Side-chain swaps in a minibinder against myoglobin

Target, a saurian myoglobin: MGLSDEEWKKVVDIWGKVEPDLPSHGQEVIIRMFQNHPETQDRFAKFKNLKTLDEMKNSEDLKKHGTTVLTALGRILKQKGHHEAEIAPLAQTHANTHKIPIKYLEFICEVIVGVIAEKHSADFGADSQEAMRKALELFRNDMASRYKELGFQG

Starting minibinder, 63 residues: PLARLYSVFFRMLQFLFFAHDIFQAQKASGPPDADLTEEEFFDRIWDELARELEEVLRELDAQ

Predicted complex (target, then binder):
């Protein structure tokens, strides 16, 4: 189950509007993840003591980390799902690492779509939002399938 | 290089969600780096991941 060429074009097109301002997008994604799912912040020593929205917005490390995550994600999205066969060996090499519960992948996907929709409401209509959601869900589902192939019961 | 891109992203997500748990598991193993604070441990690992990401991106851009 994948995206059509037109759906992938919508994904790449909107990401082109995100890229000039990755730090702001990355910052907002992490902040909303912590706001919506405080347990993720509590386990993160570097950021667990940021108690207010103003403290989070003033954290250069938070913004830097968000930028790095979105940089990696953006490059993955530009591959348009062509890497699905290449990540099977990756799941095999990560057999002894912490797996990411699917609910956390769902949380970050939801937050990403929401942040982009808020910042680009004029350019990110329903069809583009659905295409982006499908692209992020493709990655999420592929990771989930790799965990099952290794026998992980979550 | 594409597999490495996915690997780096996956490990970044693991640290984003489980940095504390990963630190505690490493500390319990007792390696020489067990003297690091949790923040120092995270900073070291994150810097390594960021450098690997930069290398992978340069390789992909060269294509």
């Amino acid at each position: 189950m994948g995206l059509s060429d037109e759906e992938w074009k919508k994904v790449v097109d909107i990401w082109g509007k995100v890229e000039p301002d990755l730090p702001s997008h990355g910052q907002e994604v992490i902040i909303r993840m912590f706001q919506n799912h405080p347990e993720t912040q509590d386990r993160f020593a570097k950021f667990k003591n940021l108690k207010t929205l103003d403290e989070m917005k003033n954290s250069e490390d938070l913004k830097k980390h968000g930028t790095t995550v979105l940089t990696a994600l953006g490059r993955i999205l530009k591959q348009k799902g062509h890497h699905e066969a290449e990540i099977a060996p990756l799941a095999q090499t990560h057999a002894n690492t912490h797996k990411i519960p699917i609910k956390y992948l769902e949380f970050i996907c939801e937050v990403i779509v929401g942040v982009i929709a808020e910042k680009h409401s004029a350019d990110f209509g329903a069809d583009s939002q659905e295409a982006m959601r499908k692209a992020l869900e493709l990655f999420r589902n592929d990771m989930a399938s790799r965990y099952k192939e290794l026998g992980f019961q979550g | 290089p594409l597999a490495r891109l996915y690997s780096v992203f996956f490990r970044m997500l693991q640290f984003l969600f489980f940095a504390h748990d990963i630190f505690q598991a490493q500390k319990a193993s007792g390696p020489p780096d067990a003297d690091l604070t949790e923040e120092e441990f995270f900073d070291r690992i994150w810097d390594e991941l960021a450098r690997e990401l930069e290398e992978v991106l340069r390789e992909l851009d060269a294509q």

In the starting model, the binder's first helix lay along a largely hydrophobic site lined by the target's Phe44, Ala72, Ile76, Ile100, Phe139 and Met143. Its second helix met the target's Arg43 and His98, and its third ran past the target's Lys46, His65 and Arg75. All structures and binding effects described here were predicted by computation, and none was measured in a laboratory. Each variant was made from, and compared with, the best design so far, called the parent.

1. The predicted effect of L53F on binding, judged against the starting design, was a reduction. The binder's Leu53, in the third helix, had rested against the target's Ala72, and phenylalanine reached Thr71 as well. The extra contact brought no benefit, perhaps because a rigid ring fitted less comfortably against this target helix.

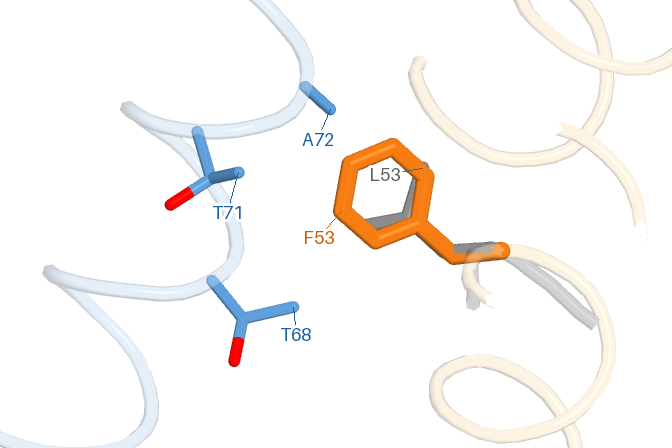
L53F beside the target's Thr68, Thr71 and Ala72, with the old side chain in gray, the new one in orange and target residues in blue. Dashes in these pictures mark polar contacts in a single prediction; the text follows the consensus of the predictions, so the two can differ.

2. Once F10V was introduced, the modelled interaction persisted essentially unaltered, and the parent was kept. In the first helix, Phe10 had pressed against the target's Met143 and Tyr147, whereas valine only grazed Ile100 and Met143. A new contact between the binder's Tyr6 and the target's Leu90 may have offset the loss.

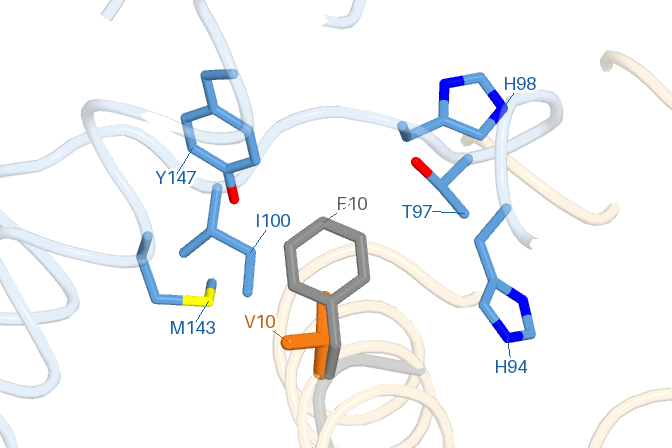
F10V among target residues including Ile100, Met143 and Tyr147.

3. Following E40Q, predicted binding was about the same, and the swap was not adopted. Neither glutamate nor glutamine at this third-helix position made lasting contact with the target, which probably explains why removing the charge mattered so little.

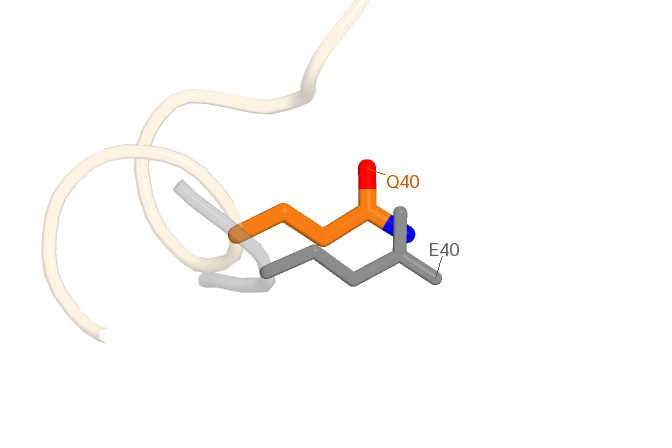
E40Q, with no target residue near enough to be drawn.

4. The computed effect of L5W/F9W/Q14R/D43W on binding was a large reduction. In the parent, Leu5 and Phe9 had both leaned on the target's Ile76, Gln14 had hydrogen-bonded to the target's Thr97 and His98 backbone, and Asp43 had paired with the target's Lys46. The variant could not be placed reliably. Crowding was plausible, but no single swap could be blamed.

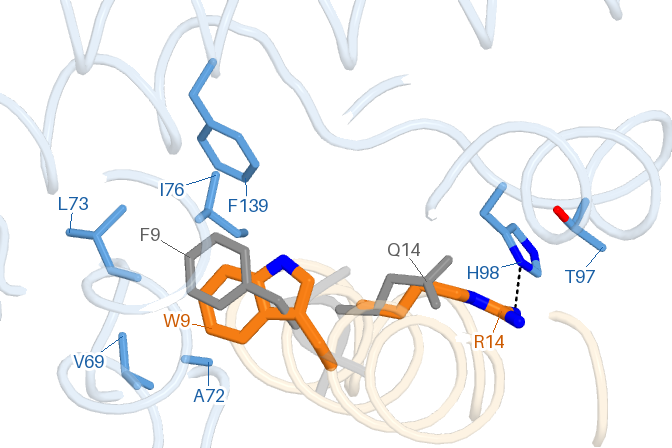
F9W and Q14R near target residues including Leu73, Ile76, Thr97 and His98.

5. Once L5W was introduced alone, the predicted interaction weakened sharply. The binder's Leu5 had nestled against the target's Arg75 and Ile76, and with tryptophan no dependable arrangement emerged. The indole was probably too bulky here. This swap could have sufficed for the previous loss, although that did not clear its companions.

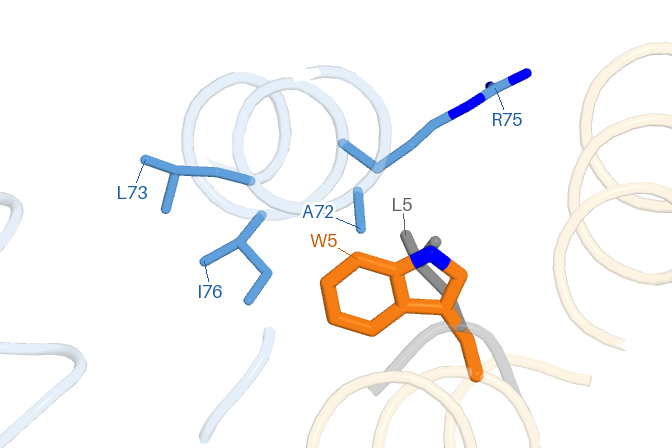
L5W beside the target's Ala72, Leu73, Arg75 and Ile76.

6. Following A19P, predicted binding was enhanced, and this variant became the parent. At the start of the binder's second helix, Ala19 had only brushed the target's Arg43, while proline settled against Phe44. Proline restricts the backbone and is well tolerated at the beginning of a helix, so it may have steadied this corner. Elsewhere, the binder's Trp46 gained a hydrogen bond to the target's His65 and its Asp47 a salt bridge to the target's Lys64, although its Asp43 drew near the target's like-charged Asp61.

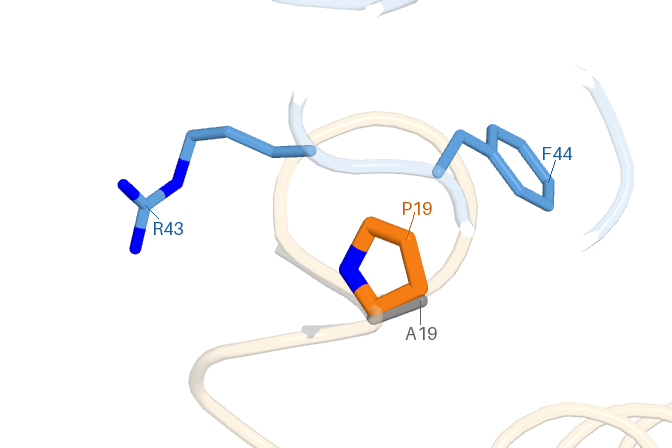
A19P beside the target's Arg43 and Phe44.

7. Judged against the new parent, the predicted effect of Q14M/I22V/E39D/D61G was a steep reduction in binding. Met14 stayed against the target's Ile100 but lacked glutamine's hydrogen bond to the His98 backbone. The shorter Val22 and Asp39 lost the target's His98 and Lys46, respectively, and Gly61 gave up a salt bridge to the target's Arg75. Any of these losses could have contributed.

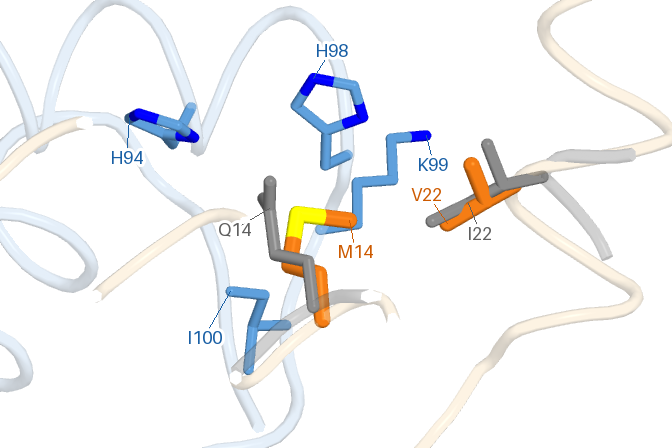
Q14M and I22V near the target's His94, His98, Lys99 and Ile100.

8. Once L5V/L16A/D21E/D43E was introduced, the modelled interaction weakened greatly. Two swaps trimmed hydrophobic side chains: Leu5 had touched the target's Ala72, Arg75 and Ile76, and Leu16 the target's Ile30 and Phe44. The others lengthened acids that had paired with the target's Arg43 and Lys46. Lost packing was a reasonable suspect, but the variant's placement was too uncertain to confirm it.

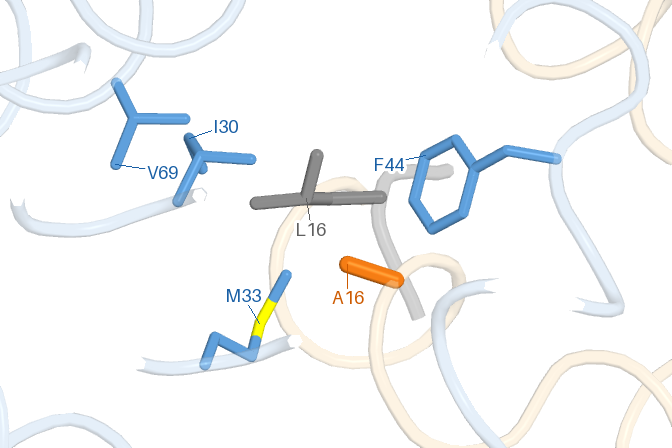
L16A among the target's Ile30, Met33, Phe44 and Val69.

9. Following P19R, predicted binding was greatly reduced. Arginine lay against the target's Lys46 instead of Phe44. The binder's Glu38 also lost the target's Ala45, and its Phe42 lost the target's Phe44 and Lys46. Replacing a rigid ring with a flexible, positive side chain beside a lysine apparently unsettled the whole patch, so Pro19 stayed.

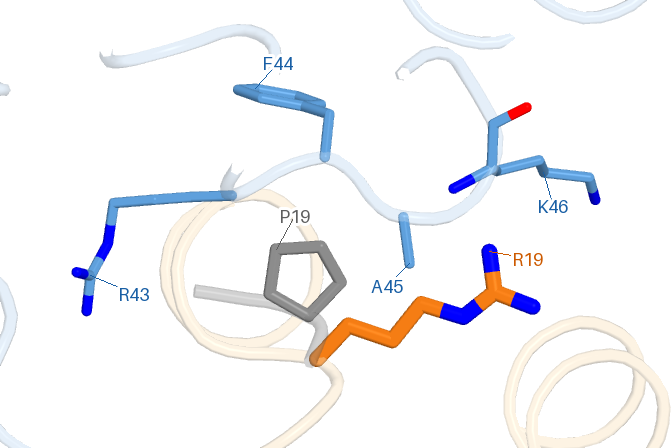
P19R beside the target's Arg43, Phe44, Ala45 and Lys46.

10. The computed effect of Q14F/P19A/E54K/L57D on binding was a large reduction. Phe14 kept contact with the target's Ile100 but lost the hydrogen bond to the His98 backbone. Ala19 still touched the target's Phe44, though without proline's rigidity, and binder position 54 remained out of contact. Asp57 gained a salt bridge to the target's Arg75, showing that one attractive new contact need not rescue a set of swaps.

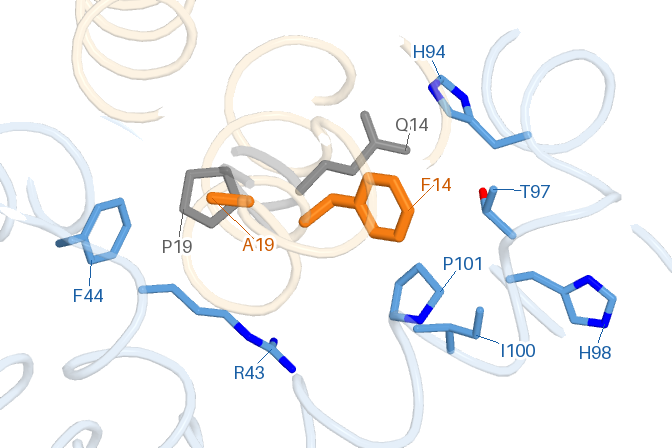
Q14F and P19A near target residues including Arg43, Phe44, His98 and Ile100.

11. With Y6M in place, the predicted interaction held about steady, and the parent was retained. Methionine preserved this first-helix position's contacts with the target's Ile76, His83 and Phe139, adding Ile87 while dropping a hydrogen bond to His83. Filling the space seemed to matter more than tyrosine's hydroxyl.

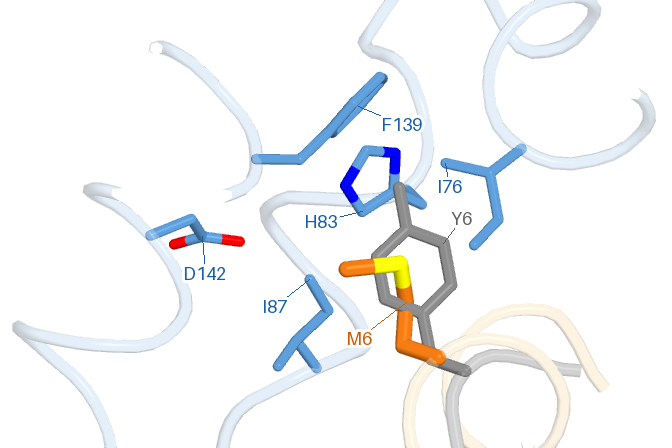
Y6M among target residues including Ile76, His83, Ile87 and Phe139.

12. Following F42E, modelled binding was enhanced, and the swap joined A19P in the parent. In the third helix, Phe42 had lain against the target's Phe44, Lys46 and His65. Glutamate contacted the target's Phe44, Ala45 and Lys46 and hydrogen-bonded to the backbone of the latter two, suggesting that this loop offered amide groups suited to a carboxylate. The binder's Phe17 and His20 also gained backbone hydrogen bonds with the target's Arg43, although some contacts lapsed, including the salt bridge to the target's Lys64.

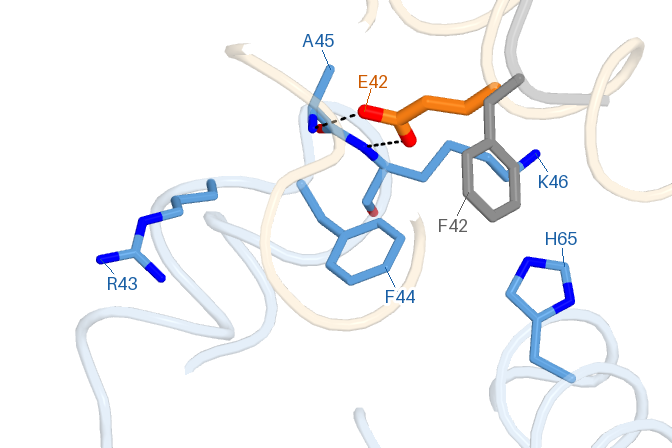
F42E beside target residues including Phe44, Ala45, Lys46 and His65.

13. The predicted effect of A3E on binding was neutral, and the parent stood. Neither alanine nor glutamate, near the start of the first helix, engaged the target consistently.

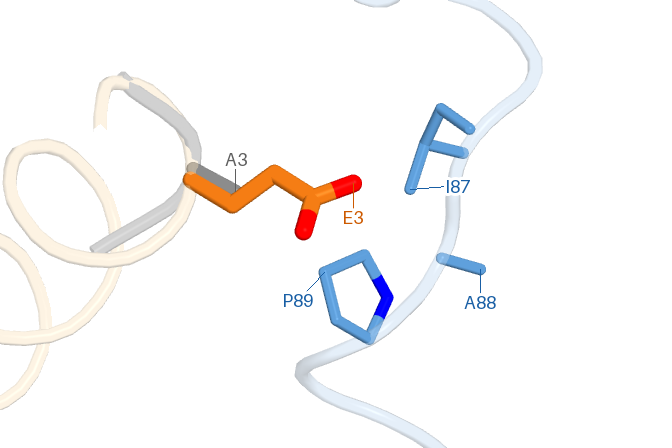
A3E near the target's Ile87, Ala88 and Pro89.

14. Once L5V/F10L/L13P/E39D was introduced, the computed interaction weakened severely, leaving no trustworthy placement. The swaps shortened Leu5, which had met the target's Ile76, Phe10, which had met its Leu90 and Met143, and Glu39, which had met its Ala45 and Lys46. The binder's Leu13 had made only glancing contacts, but proline within a helix breaks backbone hydrogen bonding and may have distorted it. The individual contributions were not separated.

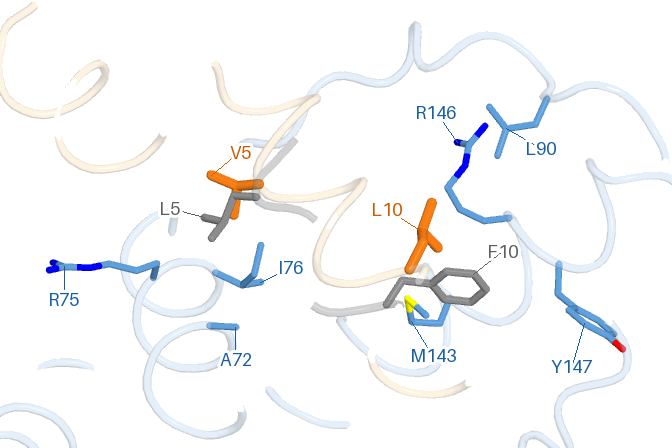
F10L and L5V near target residues including Arg75, Ile76, Leu90 and Met143.

15. Following L2Y, predicted binding was essentially unaltered, so leucine stayed. At the binder's amino end, Leu2 had touched the target's Gln79. Tyrosine added a hydrogen bond to that residue and reached the target's Glu86. Such bonds at the edge of a site compete with water, which may explain the lack of gain.

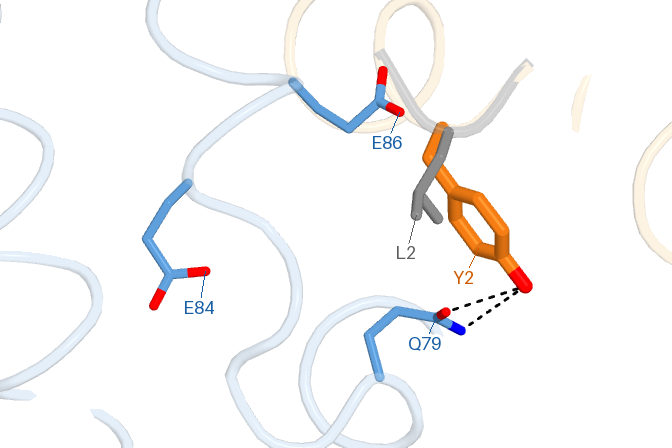
L2Y beside the target's Gln79, Glu84 and Glu86.

16. The modelled effect of L5V alone was a reduction in binding. Valine met the same target residues as leucine, Ala72, Arg75 and Ile76, so the list of partners did not explain the loss. Elsewhere, the binder's Phe9 gained the target's Val69, and its Gln14 stopped resting against the target's His98. Shorter and less favorable in helices, valine may have seated the first helix less well.

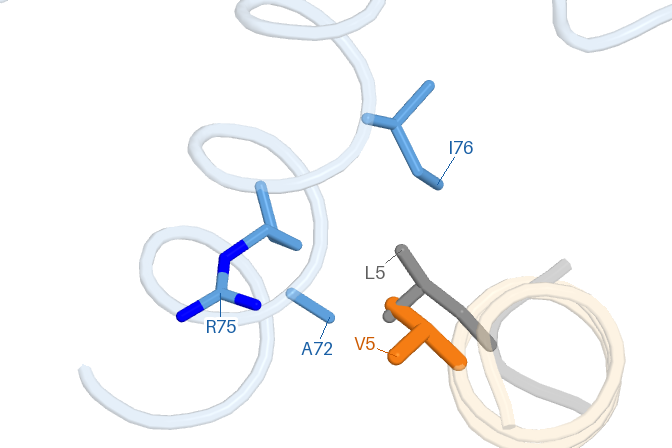
L5V beside the target's Ala72, Arg75 and Ile76.

17. Once A3E/D21E/Q26W/E40Q was introduced, the predicted interaction strengthened, and all four swaps were kept. In the second helix, Asp21 had only skimmed the target's His98, whereas the longer glutamate rested on it and formed a salt bridge with the target's Arg43. Glu3 touched the target's Glu86 despite their like charges, while Trp26 and Gln40 had no steady target partners. A3E and E40Q had each been neutral alone, making D21E a plausible contributor, but no variant isolated it.

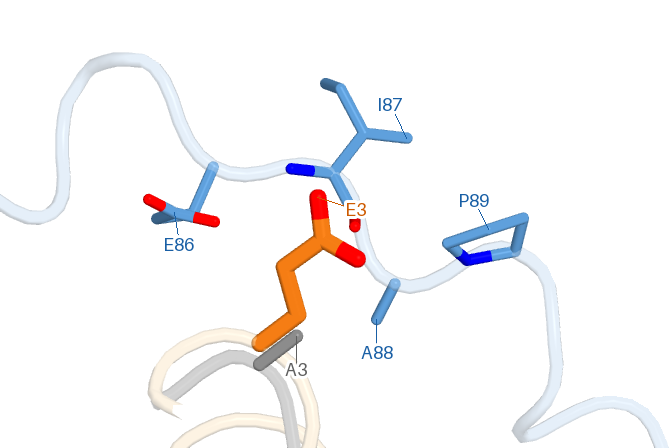
A3E near the target's Glu86, Ile87, Ala88 and Pro89.

This last variant was the best overall. It carried A3E/A19P/D21E/Q26W/E40Q/F42E and was predicted to bind far better than the starting design.

Final minibinder: PLERLYSVFFRMLQFLFFPHEIFQAWKASGPPDADLTEEQFEDRIWDELARELEEVLRELDAQ

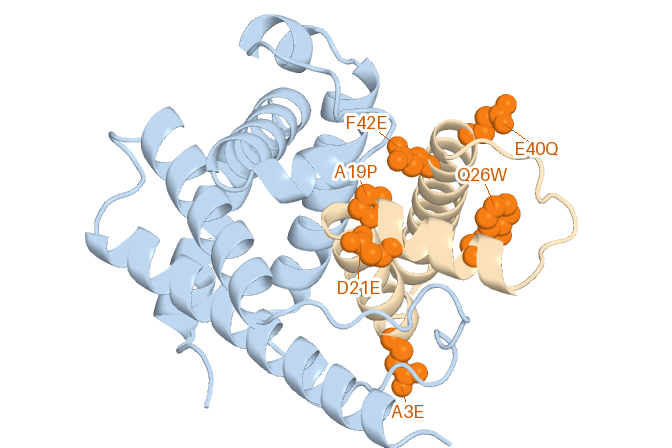
The final complex, with the target in pale blue, the binder in pale orange and side chains that differ from the start as orange spheres.

Against this myoglobin, the predictions favored a hydrophobic first helix, with the binder's Leu5, Phe9, Leu16 and Phe17 supplying much of the packing. Position 5 preferred leucine to both a larger and a smaller side chain, whereas positions 2, 6 and 10 tolerated tyrosine, methionine and valine, respectively. The binder's Gln14 bonded to the target's His98 backbone and seemed worth keeping, although it was only ever changed alongside other residues.

The clearest predicted gains came around the target's Arg43 to Lys46, which favored proline at binder position 19 and a glutamate at position 42 able to reach the loop backbone. Acids at binder positions 21, 43, 47 and 61 complemented the target's Arg43, Lys46, Lys64 and Arg75, and the binder's Trp46 bonded to the target's His65. The predictions argued against tryptophan or valine at position 5, arginine at 19 and phenylalanine at 53 and, with less certainty about the cause, against proline within the first helix or shortening several contact residues at once.